Q: The target is an N-acetyltransferase domain-containing protein: MIKFISADDVLPLRNTILREGRLTLDECRFKGDDGESAFHLGYYAGDELVCVASFHLQQHPEFEGAGYQLRGMATAATYQGKGIGNQLVNFAIVYMRGQKVNYVWCNARKVAAKFYASLGFEIISEEFDIPGIGPHYVMYLKIQ

The starting minibinder is: SEEEEERRFYQEVEQIIEKFGGDAAKLMKALDKVANKYSKRGVPAFDIQRLMDVAEDHLPAPRQ

Co-folded model of the target and the binder:
Amino acid sequence: MIKFISADDVLPLRNTILREGRLTLDECRFKGDDGESAFHLGYYAGDELVCVASFHLQQHPEFEGAGYQLRGMATAATYQGKGIGNQLVNFAIVYMRGQKVNYVWCNARKVAAKFYASLGFEIISEEFDIPGIGPHYVMYLKIQ
Amino acid sequence: SEEEEERRFYQEVEQIIEKFGGDAAKLMKALDKVANKYSKRGVPAFDIQRLMDVAEDHLPAPRQ
């Protein structure tokens, strides 16, 4: 079951999956999580929240129109590889199309590029390396 | 040159991550200062913002 959730609700999975549980929940907040147009999605397996993603209204300088940046994509370890993240992002794309959003983009880790490509995202940058994290691409999806 | 300043930017970023690797607040504060420094030296704003966003998303990470 996919639901709109609060900015606070995403923090436990962000910590566990993206930060290896090393932060406080408050330290897992992103600037813009509480922005007026920001939204957050969660996938529930029964009563358990198992996948989250956050969407900030943030234009990319190379593209025109309304654009959202996808951030903080995290799936619980025992639920990975089951298409749950795909379902959650597809839900977001349909929602954004209804809101007349023109594109969604992300700074994707190279190891996650196949996941975003399977959703129709395209690589639009050269590979860039972030010290301590690894190689990335900017990936983009036009919302038609 | 912008390329030379960008290399220096990433070198300082790497040193900050090494120094503050386990302390998210100190890490992000130090990265903010370096971002401001190199913005004044001509590193493109979007490249700086891209690094800051990825750092906010994933750092601190394990050093190994």

A: All structures and binding outcomes here are computed predictions, not laboratory measurements.

Q: Binder His58, in a loop, rests against target Arg109 and Ile133. How would affinity compare with only the mutation His58→Asn?

A: Predicted affinity is higher, so this becomes the parent sequence, the base for further changes. Asn58 keeps the contact with target Ile133 and hydrogen-bonds to Arg109. In this setting, a small amide may partner the arginine better.

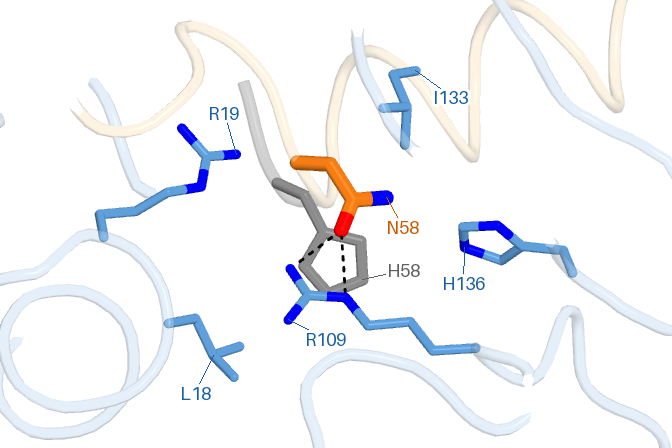
His58→Asn, old side chain gray and new orange, with target Arg109 and Ile133 in blue. The close-ups each come from a single predicted structure, whose polar contacts are dashed; some don't hold up in repeat predictions, and the text doesn't count them.

Q: Binder Glu14 touches target Pro131, Asp53 bonds to target Gln69 and Arg71, and Asn58 to target Arg109. True or false: Glu14→Arg/Asp53→Gln/Asn58→Tyr binds about as well as the parent sequence?

A: False; predicted binding is far worse. The variant cannot be placed reliably, so no contacts explain the loss.

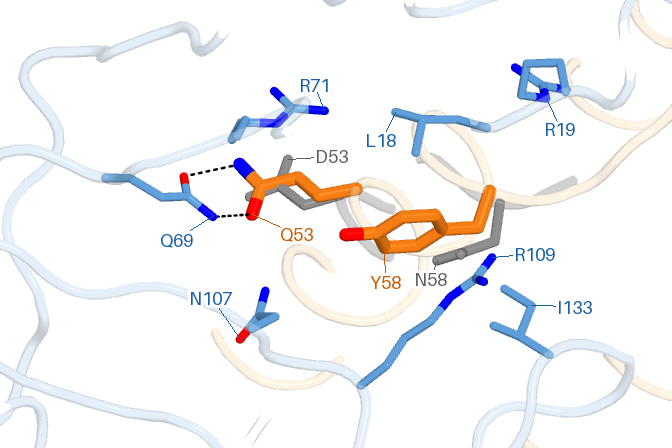
Asn58→Tyr and Asp53→Gln with target Gln69, Arg71 and Arg109.

Q: Binder Ala55, in helix 3, grazes target Arg19 and Ile133. Should Ala55→His bind worse?

A: No, it is expected to bind about the same, and the parent stays. His55 hydrogen-bonds to the target's Pro131 backbone and leans on Ile133. Contacts lost with target Arg22, Leu23 and Glu27 may offset that.

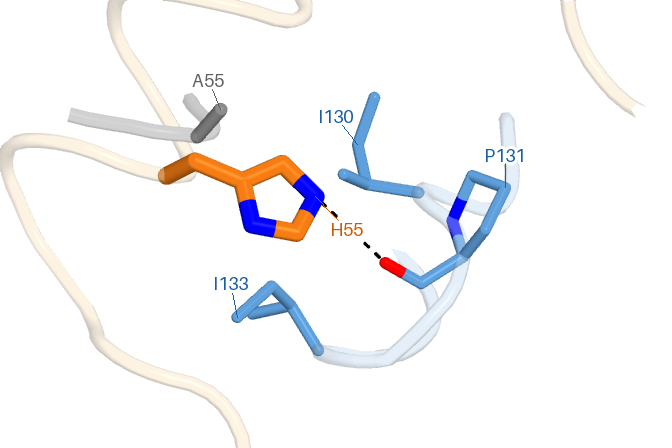
Ala55→His with target Pro131 and Ile133.

Q: The binder's loop residue Pro60 lies against target Leu23. Does Pro60→Val improve binding?

A: No, modelled binding is on a par, and proline stays. Valine meets target Arg19 and Glu20 instead, apparently an even trade.

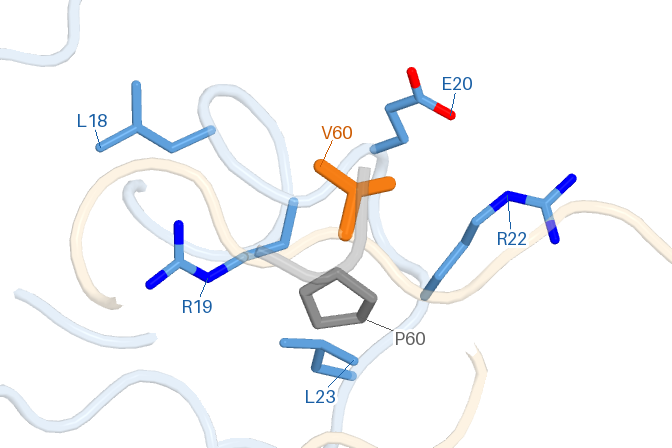
Pro60→Val with target Arg19, Glu20 and Leu23.

Q: In helix 3, binder Asp53 forms a salt bridge with target Arg71, while Val54 nestles among target Asn107, Ile130, Ile133 and His136. Does Asp53→Trp/Val54→Thr compromise recognition?

A: Yes, predicted recognition suffers. The binder sits differently, with Trp53 against target Arg19, Glu20, Leu23 and Ile133, and Thr54 without a lasting contact. Either bulk at 53 or polarity at 54 could disfavor the original fit.

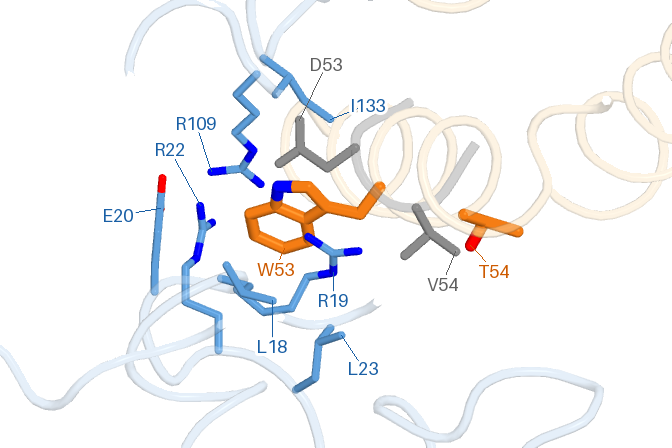
Asp53→Trp/Val54→Thr, with the binders overlaid, beside target Arg19, Glu20, Leu23 and Ile133.

Q: Binder Met28, in helix 2, has no stable target contact, Ala55 has only glancing ones, and Asp57 pairs with target Arg71. Imagine Met28→Arg/Ala55→His/Asp57→Glu: how would affinity compare?

A: Computed affinity is far higher, and this becomes the parent sequence. Arg28 and His55 hydrogen-bond to the backbones of target Arg29 and Pro131, respectively. Glu57 keeps the salt bridge and also presses against target Phe30 and Arg71, plausibly through its longer reach. His55 alone made little difference earlier, and no single mutation can take the credit.

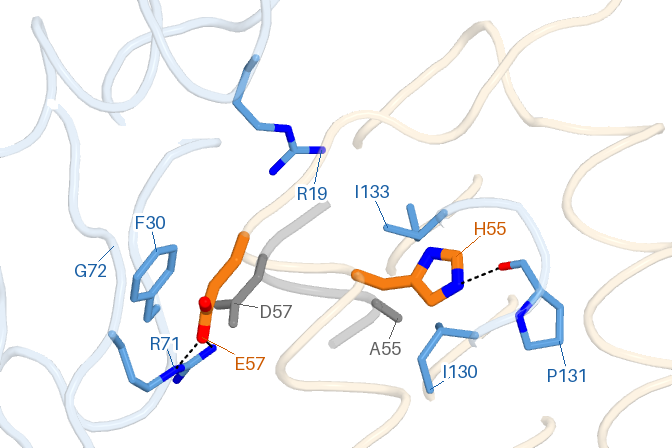
Asp57→Glu and Ala55→His with target Phe30, Arg71 and Pro131.

Q: Binder Ile17, in helix 1, brushes target Pro131 and Gly132, and Asp53 still pairs with target Arg71. True or false: Ile17→Val/Asp53→Gln and the parent bind about equally?

A: True, by prediction, and neither mutation is kept. Val17 touches target Gly132. Gln53 loses the salt bridge but retains hydrogen bonds to target Gln69 and Arg71, suggesting that the charge is dispensable.

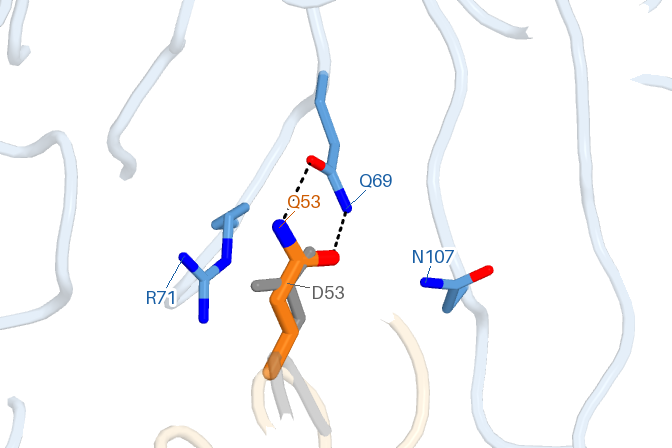
Asp53→Gln with target Gln69 and Arg71.

Q: In the binder's loop, Asn58 and Pro60 touch target Ile133, and Leu59 lies along target Arg19, Glu20 and Arg22. Should Asn58→Glu/Leu59→Ile/Pro60→Phe bind worse?

A: Yes, it is predicted to bind far worse. Glu58 gains a salt bridge to target Arg109 and a hydrogen bond to His136, Ile59 bonds backbone to backbone with target Leu18, and Phe60 hardly reaches the target. These contacts do not readily explain the drop, though losing proline's rigidity might contribute.

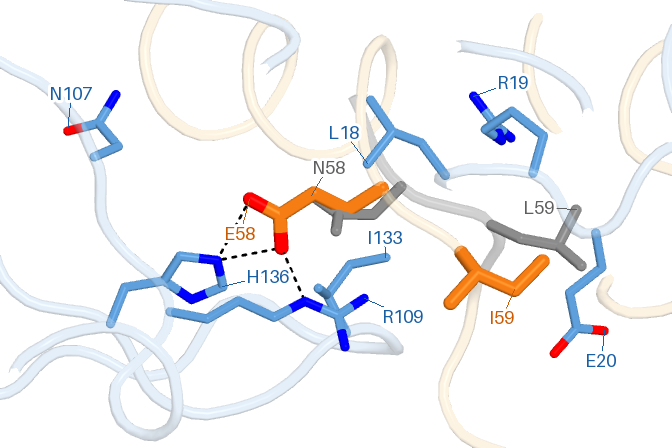
Asn58→Glu and Leu59→Ile with target Leu18, Arg109 and His136.

Q: With binder Asp53 on target Gln69 and Arg71, and Leu59 on target Arg19, Glu20 and Arg22, does Asp53→Gln/Leu59→Ser improve binding?

A: Yes, predicted binding improves, and both mutations join the parent sequence. Gln53 preserves the hydrogen bonds, and Ser59 makes one to target Arg19. A small hydroxyl group may suit this charged patch better than leucine, although serine is not tested alone.

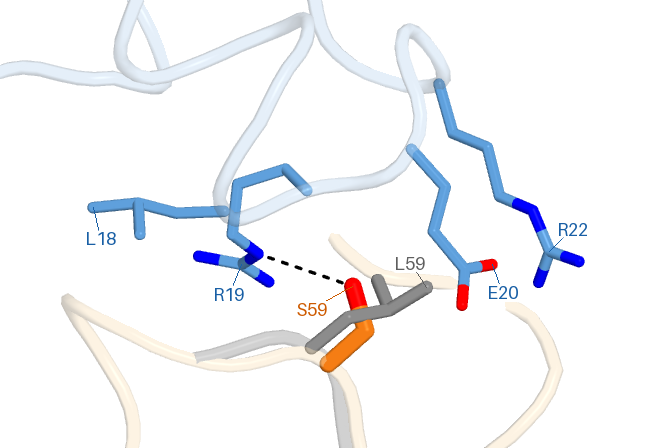
Leu59→Ser with target Arg19, Glu20 and Arg22.

Q: Binder Glu14, in helix 1, rests on target Pro131, and Ala25, in helix 2, skims target Glu27. Does Glu14→Arg/Ala25→Lys compromise recognition?

A: No, modelled recognition is essentially unaffected, and the parent stays. Both contacts remain as they were, and Lys25 forms no salt bridge with the nearby acid.

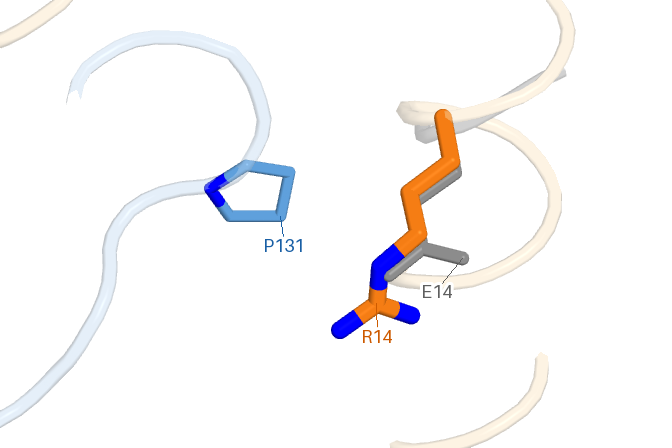
Glu14→Arg with target Pro131.

Q: In this parent, binder Arg28 has no persistent target contact, while Glu14 touches target Pro131. How would affinity compare with Glu14→Lys/Arg28→Ala?

A: Expected affinity is roughly unchanged, and neither is adopted. Lys14 still touches target Pro131, and Ala28 has no steady partner. Position 14 probably contacts the ring through its carbon chain, whatever its charge, and Arg28 appears unnecessary here.

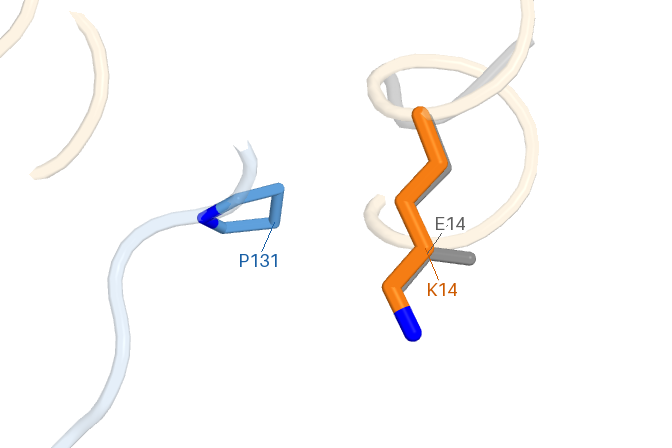
Glu14→Lys with target Pro131.

Q: Binder Asn58 now contacts only target Ile133. True or false: Asn58→Tyr binds about as well as the parent?

A: True, the predictions are similar, so asparagine stays. Tyrosine spreads across target Leu18, Arg109 and Ile133 to no evident benefit. The position seems to tolerate a ring, and to need no hydrogen bond to target Arg109 in this background.

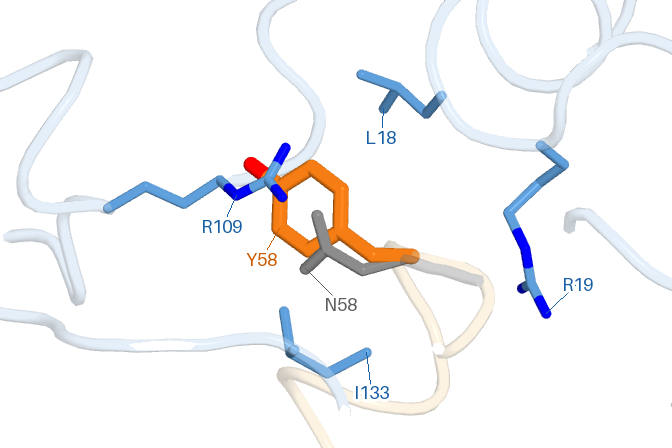
Asn58→Tyr with target Leu18, Arg109 and Ile133.

Q: Binder Phe46, in helix 3, sits against target His60, Pro61 and Trp105. Binder Gln49 grazes target Gln58, and binder Ala61 shares a backbone hydrogen bond with target Gly132. Should Phe46→Leu/Gln49→Leu/Ala61→Gly bind worse?

A: Yes, far worse in the prediction, with no dependable placement. Leucine may fail to replace the aromatic packing, or glycine may loosen the loop, but the three effects cannot be separated.

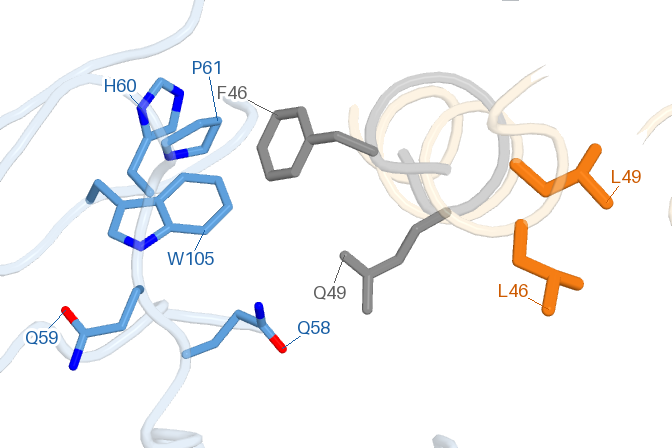
Phe46→Leu and Gln49→Leu, overlaid on the parent's pose, with target Gln58, His60, Pro61 and Trp105.

Q: Binder Glu56 and Glu57 both contact target Phe30 and form salt bridges with Arg71, while binder Ala24 brushes target Arg19 and Leu23. Does Ala24→Ser/Glu56→Phe/Glu57→Arg improve binding?

A: No, computed binding declines sharply, and no trustworthy arrangement emerges. Removing both acids and bringing a positive charge toward target Arg71 is a likely cause.

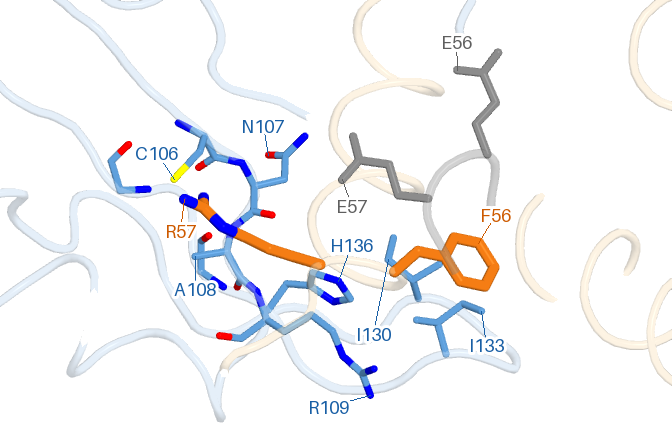
Glu56→Phe and Glu57→Arg, overlaid on the parent's pose, with target Asn107, Arg109 and His136.

Q: Binder Phe46 meets target His60, Pro61 and Trp105, and Glu57 meets target Phe30 and Arg71. Does Phe46→Val/Glu57→Asp compromise recognition?

A: Yes, predicted recognition is much poorer. Val46 makes no steady contact, whereas Asp57 retains the salt bridge and still touches target Phe30. That points toward the missing ring, though the shorter acid also loses packing against target Arg71.

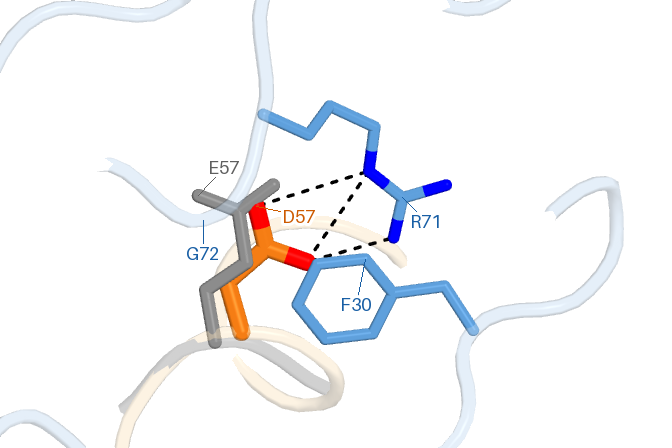
Glu57→Asp with target Phe30, Arg71 and Gly72.

Q: Binder Gln53 bonds to target Gln69 and Arg71, and Val54 tucks against target Ile130, Ile133 and His136. Imagine Gln53→Asp/Val54→Lys: how would affinity compare?

A: Predicted affinity is far lower, and the binder's position is uncertain. Since earlier parents accommodate Asp53, the likelier problem is a long, charged lysine in a largely hydrophobic site.

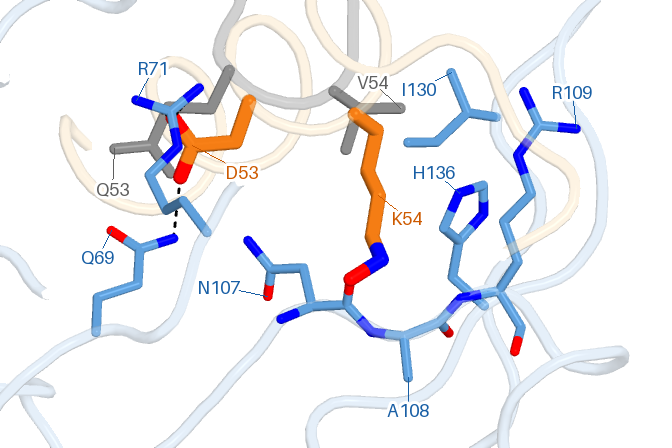
Val54→Lys and Gln53→Asp with target Gln69, Arg71, Ile130 and His136.

Q: Binder Val13 and Ile17 lean on target Pro131, and Glu56 engages target Arg19, Phe30, Lys31 and Arg71. True or false: Val13→Asn/Ile17→Leu/Glu56→Pro and the parent bind about equally?

A: False; it is expected to bind far worse, with no reliable structure for the complex. Proline removes an acid and could distort helix 3, while Asn13 makes a hydrophobic contact polar. Either might contribute.

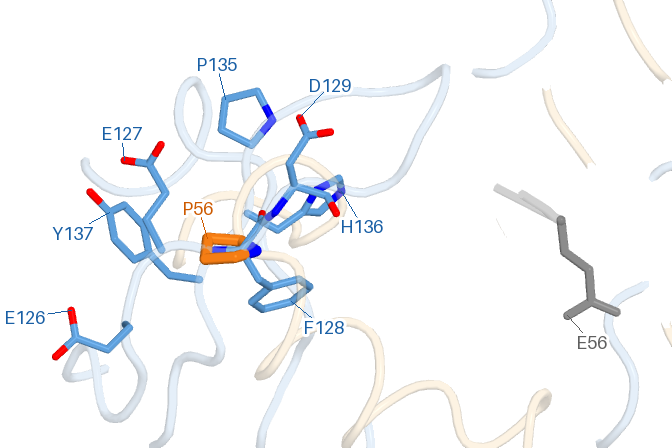
Glu56→Pro, overlaid on the parent's pose, with target Phe128, Asp129 and His136.

Q: Which design comes out best, and what does this target want?

A: The best comes from the Asp53→Gln/Leu59→Ser step and is predicted to bind far better than the start. It carries Met28→Arg/Asp53→Gln/Ala55→His/Asp57→Glu/His58→Asn/Leu59→Ser: SEEEEERRFYQEVEQIIEKFGGDAAKLRKALDKVANKYSKRGVPAFDIQRLMQVHEENSPAPRQ

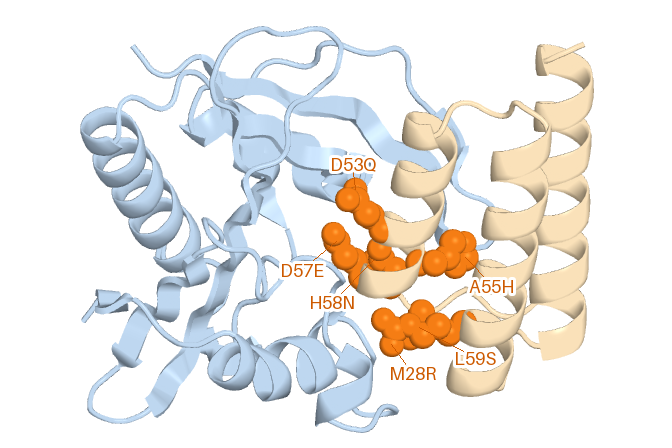
The final complex, target pale blue and binder pale orange, with side chains changed from the start as orange spheres.

A: The predictions favor an interface carried by the binder's helix 3. They suggest an aromatic ring at 46 for target His60, Pro61 and Trp105, a compact hydrophobic residue at 54 for target Ile130 and Ile133, and glutamates at 56 and 57 for target Phe30 and Arg71. Binder position 53 can hydrogen-bond without a charge, and His55 reaches the backbone of target Pro131, the residue that binder Val13 and Ile17 cover.

In the binder's loop, they favor asparagine or tyrosine at 58 and a small polar residue at 59, while helical positions 14, 25 and 28 appear permissive. They argue against shrinking Phe46, putting polarity or charge at 54, removing the paired acids or placing proline at 56, though each warning rests on mutations made in combination.